# Tuning a minibinder against a CheW-like domain

The surface this binder covered was a patch of nonpolar strand residues, bordered by polar loops and short helices. It belonged to a CheW-like domain-containing protein from an unclassified Oleiphilus.

Target sequence: MSDAQSVISSLYLPVSNTQLLLPNVSVAEVVGYQAPENRDTKPDYFLGLVSWRGINIPLLSYEIANGLSAAKVTPNSRIAVVNTIGKHQKDLPFFAIVTQGIPRLVKVGNEISQQSDRKPGKADSAMITLDGEEAVIPNIEYLESLAYENL

Starting binder, 81 residues: MSRRRRRRRRRRRQRRRRRAARLLQLIFLHMLIGPGGGISASAFRQVAEFLDDPDFDMADYTPEEQAFLERFLRLRERERQ

Backbone model:
Amino acid sequence: MSDAQSVISSLYLPVSNTQLLLPNVSVAEVVGYQAPENRDTKPDYFLGLVSWRGINIPLLSYEIANGLSAAKVTPNSRIAVVNTIGKHQKDLPFFAIVTQGIPRLVKVGNEISQQSDRKPGKADSAMITLDGEEAVIPNIEYLESLAYENL
Amino acid sequence: MSRRRRRRRRRRRQRRRRRAARLLQLIFLHMLIGPGGGISASAFRQVAEFLDDPDFDMADYTPEEQAFLERFLRLRERERQ
Repeated sequence: MSDAQSVISSLYLPVSNTQLLLPNVSVAEVVGYQAPENRDTKPDYFLGLVSWRGINIPLLSYEIANGLSAAKVTPNSRIAVVNTIGKHQKDLPFFAIVTQGIPRLVKVGNEISQQSDRKPGKADSAMITLDGEEAVIPNIEYLESLAYENL
Repeated sequence: MSRRRRRRRRRRRQRRRRRAARLLQLIFLHMLIGPGGGISASAFRQVAEFLDDPDFDMADYTPEEQAFLERFLRLRERERQ
């Protein structure tokens, strides 16, 4: 048994005031920000469609989906393309979120702690600490359902 | 010269990576949060069915991914008891 070597390569994706933690394989790509095709008739969290590898995918604001204010787009803004995992997977293989910077690689093992003093938002599965850094494990099934509802 | 072979190989690899991503994320959430914290019973069942698939091959995964899959199997065994 090699528990000390039992880690999974993951990414921190910076967002407003925190960072999201996902395994490497959940993130198909992180690309430079591009303005989405605007859909003014959709809920505020649905920013529109972006073109990625010849397909149009929905772009969401994690912050707005979580009941917060939108992040400002800056030159550091990125788009993270995320694999779906829920019941809509066949019809929606990917969705995207706006992030605020270059992702960081991190290795995740047995040292994650849940933070009981921080309440998760709607789009959060867990508020955690890893190696002294705060992060959020996002609720991908929730986010992908928001993307799917507005196609 | 073998564009069709490269394209077929790339599609197969992409399909495997998407399945792995879904599996690892579901296991990741289950191990950190528990069954009530982050994944549906349907998603948990999908992971179990994936591991029981005759085409499943542990050798297709990195050592880190293998260890993570084995931790899931141990957790599933405990929950059945």

All structures and binding effects here were computed, and only experiments could confirm them. Each variant was built on the baseline, the best design up to that point, and compared with it. Replacements were always in the binder.

## 1. p.Glu64Phe

Glu64, in the binder's third helix, lay against target Val7 and Ile8. The replacement was predicted to weaken binding. No reliable pose emerged, so any problem with the bulky ring remained conjecture.

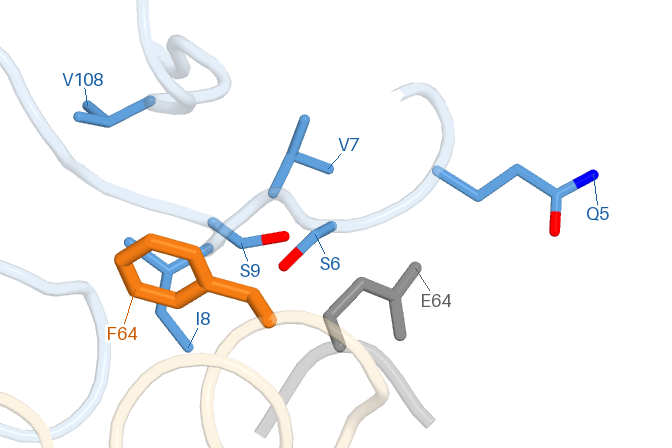
Close-up of p.Glu64Phe near target Val7 and Ile8, with the old side chain gray, the new one orange and target residues blue. In every panel, a dashed line is a polar contact in that particular model; a bond that most other predictions lack is treated as absent in the text.

## 2. p.Ala20Gly

Ala20, in the first helix, only grazed target Val25. Glycine came out behind in the prediction, with an uncertain placement. Its flexibility may have loosened the helix.

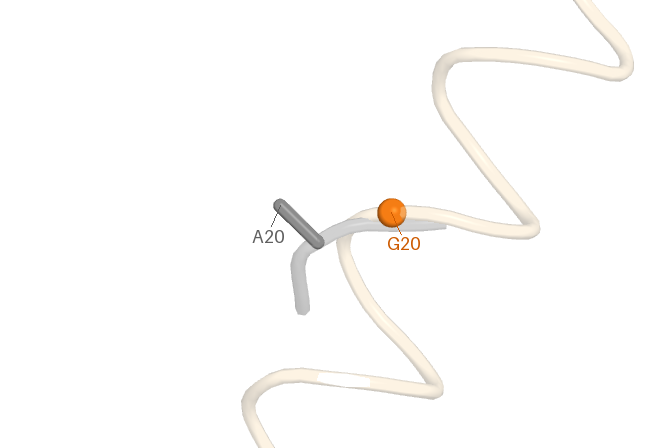
Close-up of p.Ala20Gly, with no target residue near enough to draw.

## 3. p.Arg22Lys and p.Glu65Ile

First-helix Arg22 rested on target Ile85 and Gln89, while third-helix Glu65 brushed target Ile8 and Val25. The pair was expected to hurt. The binder could not be placed confidently, and neither replacement could be singled out.

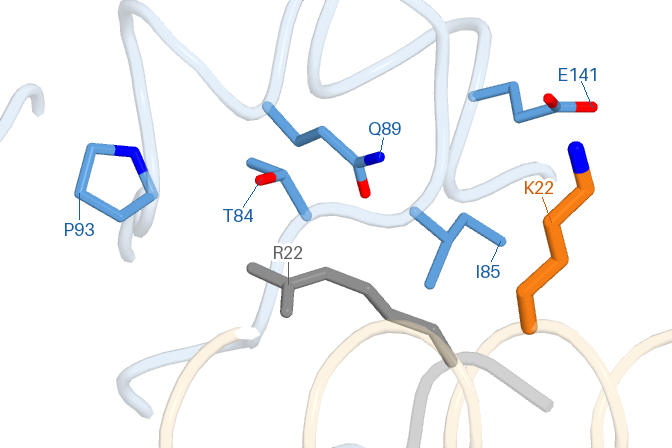
Close-up of p.Arg22Lys near target Ile85, Gln89 and Glu141.

## 4. p.Glu65Ile

Here Glu65, with its light touch on target Ile8 and Val25, was replaced alone. Isoleucine was predicted to be harmful, again without a dependable pose. It could therefore have accounted for the previous result, perhaps because a branched, oily side chain suited this position poorly.

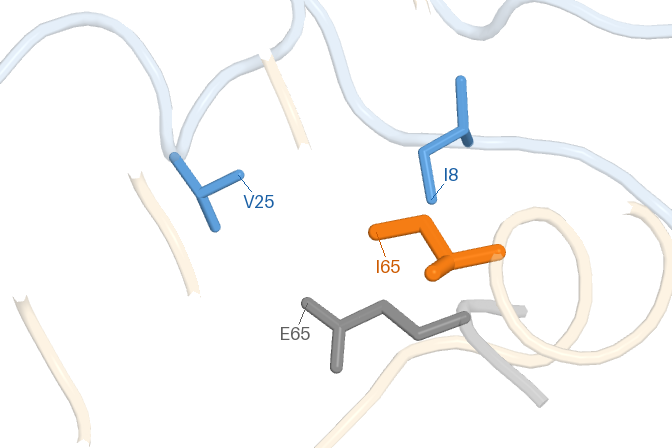
Close-up of p.Glu65Ile near target Ile8 and Val25.

## 5. p.Ala21Gln and p.Ser40Asn

First-helix Ala21 sat against target Val25, and loop residue Ser40 skimmed target Glu141. This variant came out behind in the prediction. Its pose was doubtful, though crowding by the longer glutamine was one possible cause.

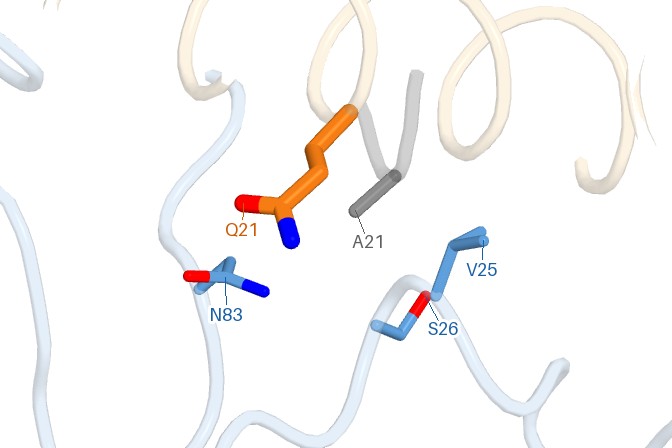
Close-up of p.Ala21Gln near target Val25, Ser26 and Asn83.

## 6. p.Ile39Arg

Ile39, in a binder loop, hardly reached target Glu141. Arginine was predicted to strengthen binding greatly, and this variant became the baseline.

Arg39 formed a salt bridge with target Glu111. Binder Arg17 and Ala20 also settled against target Val25, and binder Arg18 against target Gln89. A long, positive side chain probably anchored the loop where isoleucine had offered little.

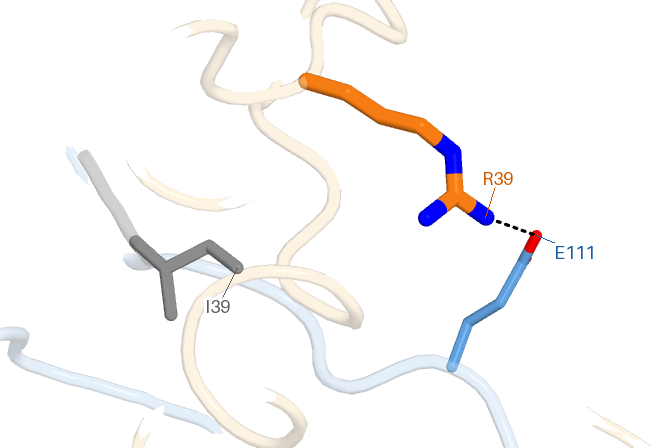
Close-up of p.Ile39Arg with target Glu111.

## 7. p.Phe72Leu

Third-helix Phe72 had no lasting contact with the target. Leucine was predicted to be harmless but no improvement, so the baseline stayed. Leu72 also remained off the interface, which probably explained the tolerance despite some shuffling of contacts elsewhere.

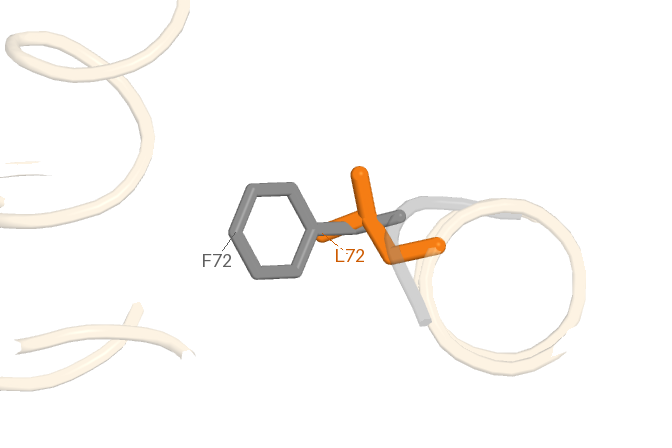
Close-up of p.Phe72Leu, with no target residue near enough to draw.

## 8. p.Arg22Leu and p.Phe28Arg

Arg22 touched target Ile85. Further along the first helix, Phe28 nestled among target Ile8, Leu21, Leu22, Pro23, Val108 and Ile112. The pair was expected to hurt badly.

The binder took a different pose, with Leu22 against target Ile112, Ser113, Gln114 and Ile128, and Arg28 in a salt bridge with target Glu141. The nonpolar pocket likely disfavored a charge, although position 28 was not changed alone.

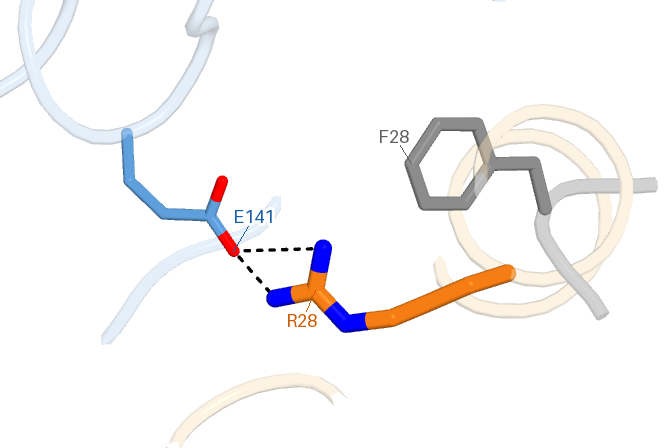
Close-up of p.Phe28Arg with target Glu141.

## 9. p.Leu32Ala and p.Phe68Asn

Loop residue Leu32 contacted target Ile112, Gln114 and Ala126, while third-helix Phe68 covered target Val7 and Ile8. The prediction put this variant far behind, with no trustworthy pose. Both replacements removed nonpolar bulk, so either could have been responsible.

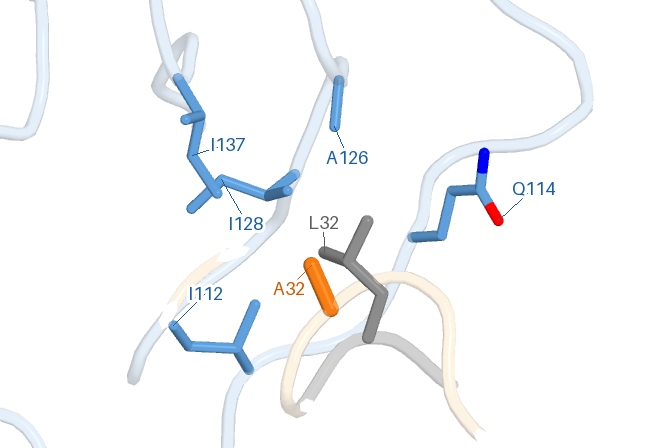
Close-up of p.Leu32Ala near target Ile112, Gln114 and Ala126.

## 10. p.Arg22Lys and p.Phe28Tyr

Arg22 leaned on target Ile85, and Phe28 occupied the pocket around target Ile8, Leu21 and Ile112. Together the replacements were predicted to be helpful, and both entered the baseline.

Lys22 still touched target Ile85. Tyr28 kept the ring's contacts, reached target Ile137, and hydrogen-bonded to target Ser10 and the backbone of target Leu22. Its hydroxyl, satisfying polar groups within a nonpolar pocket, offered a plausible explanation, but lysine may have contributed too.

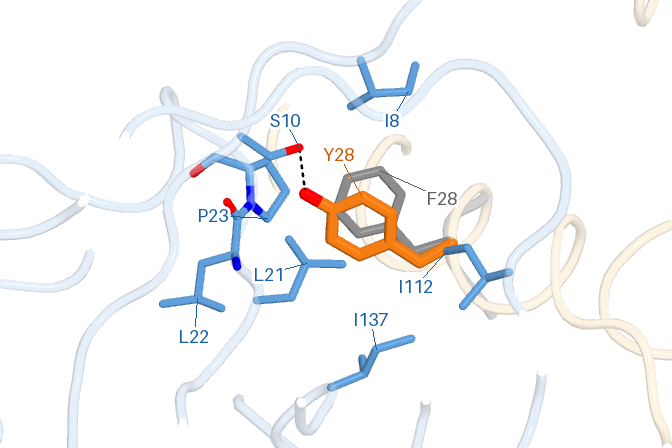
Close-up of p.Phe28Tyr among target Ile8, Ser10, Leu21, Leu22 and Ile112.

## 11. p.Tyr28Thr, p.Met31Ile and p.Glu65Ile

Tyr28 filled the pocket. Nearby Met31 lay along target Val108, Gly109, Asn110 and Ile112, sharing a backbone hydrogen bond with the last. Glu65 now touched target Ile8 and hydrogen-bonded to the backbone of target Val7 and Ser9.

This combination was predicted to weaken binding sharply, and its placement was unresolved. Threonine was probably too small for the pocket, but the other replacements shared the suspicion.

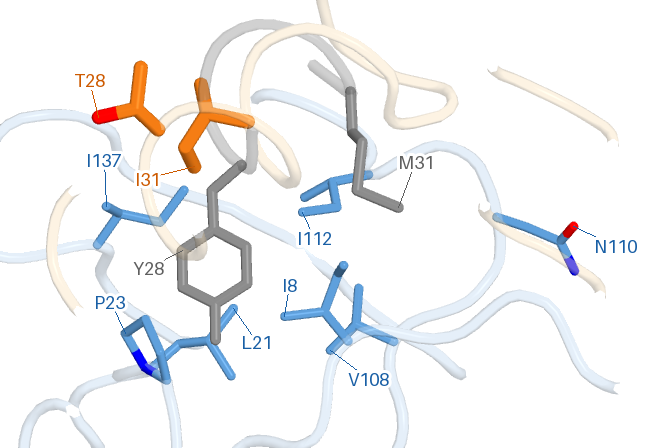
Close-up of p.Tyr28Thr and p.Met31Ile near target Ile8, Leu21, Val108 and Ile112.

## 12. p.Leu24Lys, p.Leu29Arg and p.Ile33Val

In the first helix, Leu24 met target Ile8 and Pro23, and Leu29 met target Ile137. Loop residue Ile33 touched target Glu111 and made backbone hydrogen bonds with target Ile112 and Gln114. The set was expected to hurt.

Lys24 and Val33 retained those partners, but Arg29 merely brushed target Ser125. Binder Glu64 and Glu65 lost their backbone bonds to target Val7. Placing charges beside nonpolar surface may have been the cost.

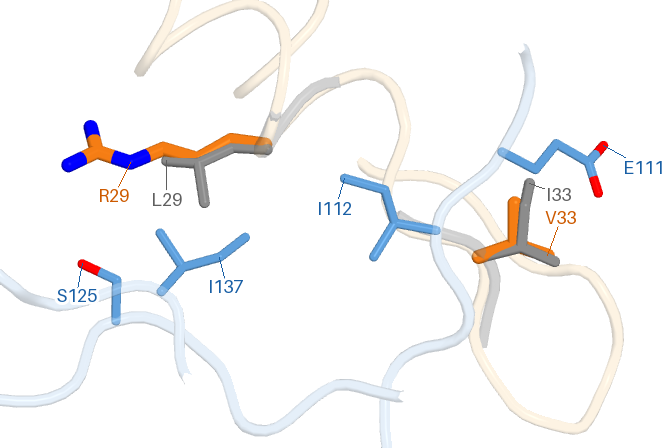
Close-up of p.Ile33Val and p.Leu29Arg near target Glu111, Ile112, Ser125 and Ile137.

## 13. p.Ala21Phe, p.Leu24Asn and p.Ala67Arg

Ala21 contacted target Ser26, Leu24 lay on target Ile8 and Pro23, and third-helix Ala67 touched target Ser6. This variant came out far behind in the prediction.

Phe21 spread across target Pro23, Ser26, Val82, Asn83, Ile85 and Ile140. Asn24 kept leucine's neighbors, while Arg67 scarcely reached target Ser6. Binder Glu64 and Glu65 again lost their backbone bonds to target Val7, suggesting that added bulk had displaced the third helix.

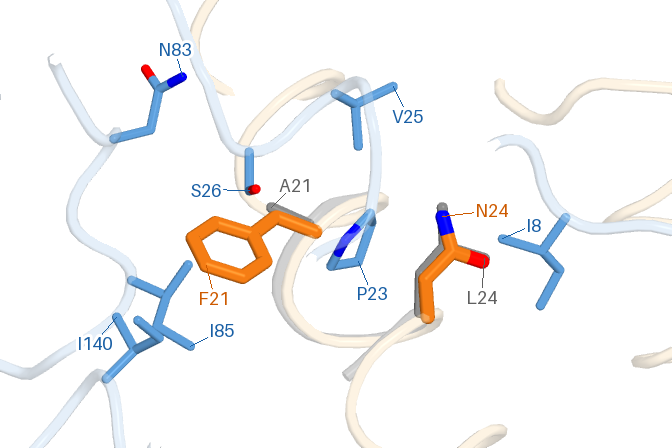
Close-up of p.Ala21Phe and p.Leu24Asn near target Ile8, Pro23, Ser26 and Ile85.

## 14. p.Ala21Met, p.Glu65Tyr and p.Phe68Tyr

Ala21 sat by target Ser26, and Glu65 ran along target Val7, Ile8 and Ser9. Phe68 touched target Ser6 and Ile8, its backbone hydrogen-bonding to the serine. Enlarging all three was predicted to be very harmful. No convincing pose resulted, though the outcome fitted the earlier setbacks involving positions 21 and 65.

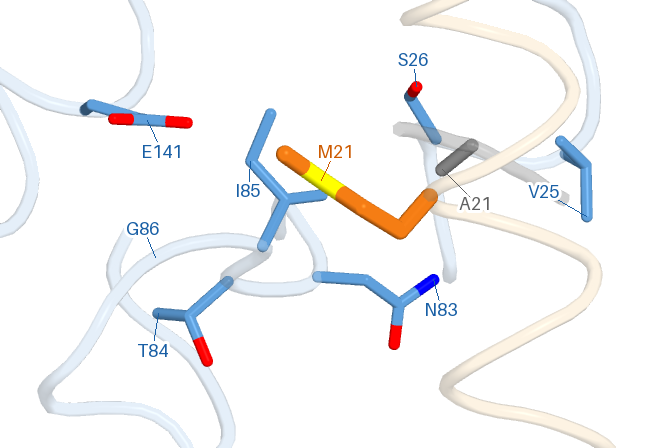
Close-up of p.Ala21Met near target Val25, Ser26, Asn83 and Ile85.

## 15. p.Gln14Ile, p.Arg39His and p.Arg71Gln

First-helix Gln14 grazed target Asn83 and Phe94, Arg39 paired with target Glu111, and third-helix Arg71 hydrogen-bonded to target Ser6. The replacements were predicted to weaken binding.

Neither Ile14 nor His39 held a stable contact. Gln71 touched target Gln5 and Ser6, bonding to the serine's backbone, while binder Tyr28 lost its bond to target Leu22. Histidine, shorter and mostly neutral, could not sustain the salt bridge, a likely contributor.

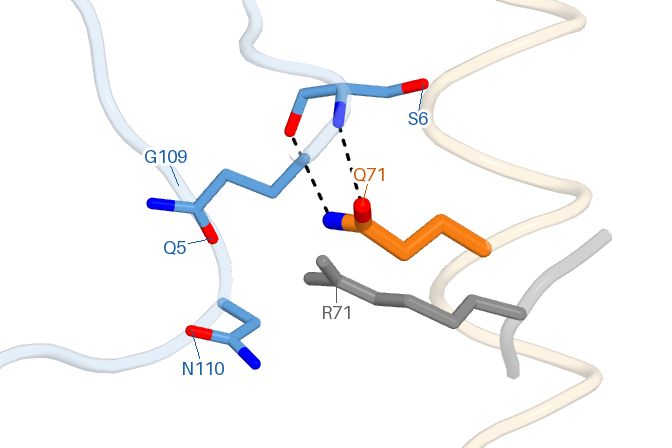
Close-up of p.Arg71Gln near target Gln5, Ser6 and Asn110.

## 16. p.Arg17Val, p.Arg18Ala and p.Phe68Tyr

In the first helix, Arg17 touched target Val25, while Arg18 contacted target Gln89 and Pro93 and hydrogen-bonded to the proline's backbone. Phe68 rested on target Ser6 and Ile8. This variant came out ahead in the prediction and became the baseline.

Val17 reached target Val25 and Asn83, Ala18 kept only target Gln89, and Tyr68 preserved phenylalanine's contacts. Binder Gln14 gained target Pro93. Trimming the arginines may have eased crowding and charge repulsion, although no replacement was tested alone.

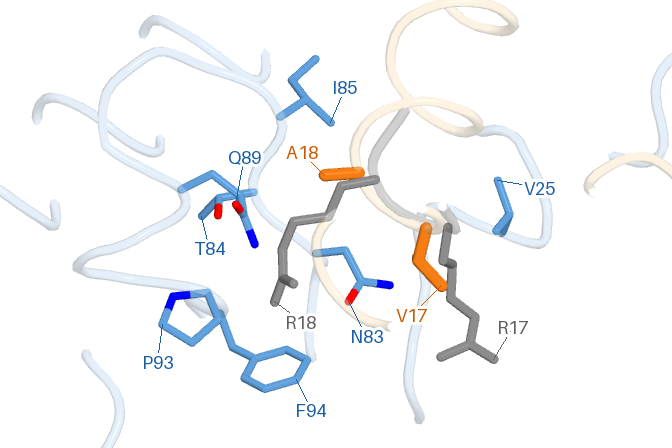
Close-up of p.Arg18Ala and p.Arg17Val near target Val25, Asn83, Gln89 and Pro93.

## 17. p.Arg39Pro, p.Glu64Asp and p.Arg71Met

Arg39 paired with target Glu111. Glu64 touched target Gln5 and Val7, with a backbone bond to the valine, and Arg71 lay against target Ser6. The set was expected to hurt.

Pro39 lost hold of the target, and Met71 only skimmed it. Asp64 gained a salt bridge to target Lys107 but dropped the backbone bond, and binder Met31 lost its own to target Ile112. The new charge pair apparently could not offset these losses.

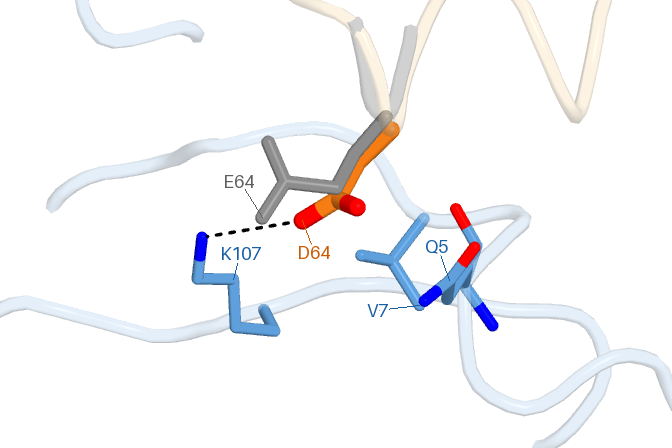
Close-up of p.Glu64Asp near target Gln5, Val7 and Lys107.

## The resulting design

Variant 16 was the best overall, with a confidently modelled interface and far stronger predicted binding than the start. It carried p.Arg17Val, p.Arg18Ala, p.Arg22Lys, p.Phe28Tyr, p.Ile39Arg and p.Phe68Tyr.

Final sequence: MSRRRRRRRRRRRQRRVARAAKLLQLIYLHMLIGPGGGRSASAFRQVAEFLDDPDFDMADYTPEEQAYLERFLRLRERERQ

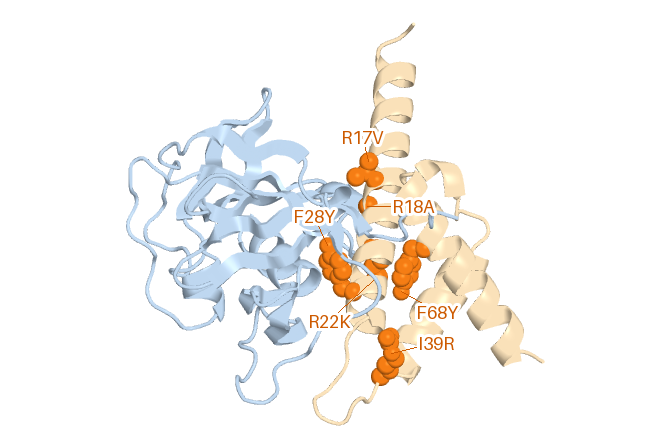
The final complex, with the target pale blue, the binder pale orange and side chains that differ from the start as orange spheres.

## What this target wanted

The predictions favored an aromatic ring at binder position 28, with tyrosine filling the pocket around target Ile8, Leu21 and Ile112 while hydrogen-bonding to Ser10 and Leu22. They also favored arginine at binder position 39, facing target Glu111, the only gain traced to a single replacement.

Other preferences rested largely on combined replacements. The predictions favored nonpolar binder residues at 24, 29 and 31 to 33, small ones at 17, 18 and 21, and a ring at 68 over target Ile8. Binder Lys22 ended up paired with target Glu141, and binder Glu64 and Glu65 held the target's backbone around Val7.

The changes to avoid, by these predictions, were a charged or small residue at binder position 28, glycine at 20, bulk at 21, oily or aromatic replacements at 64 and 65, and losing the positive charge at 39.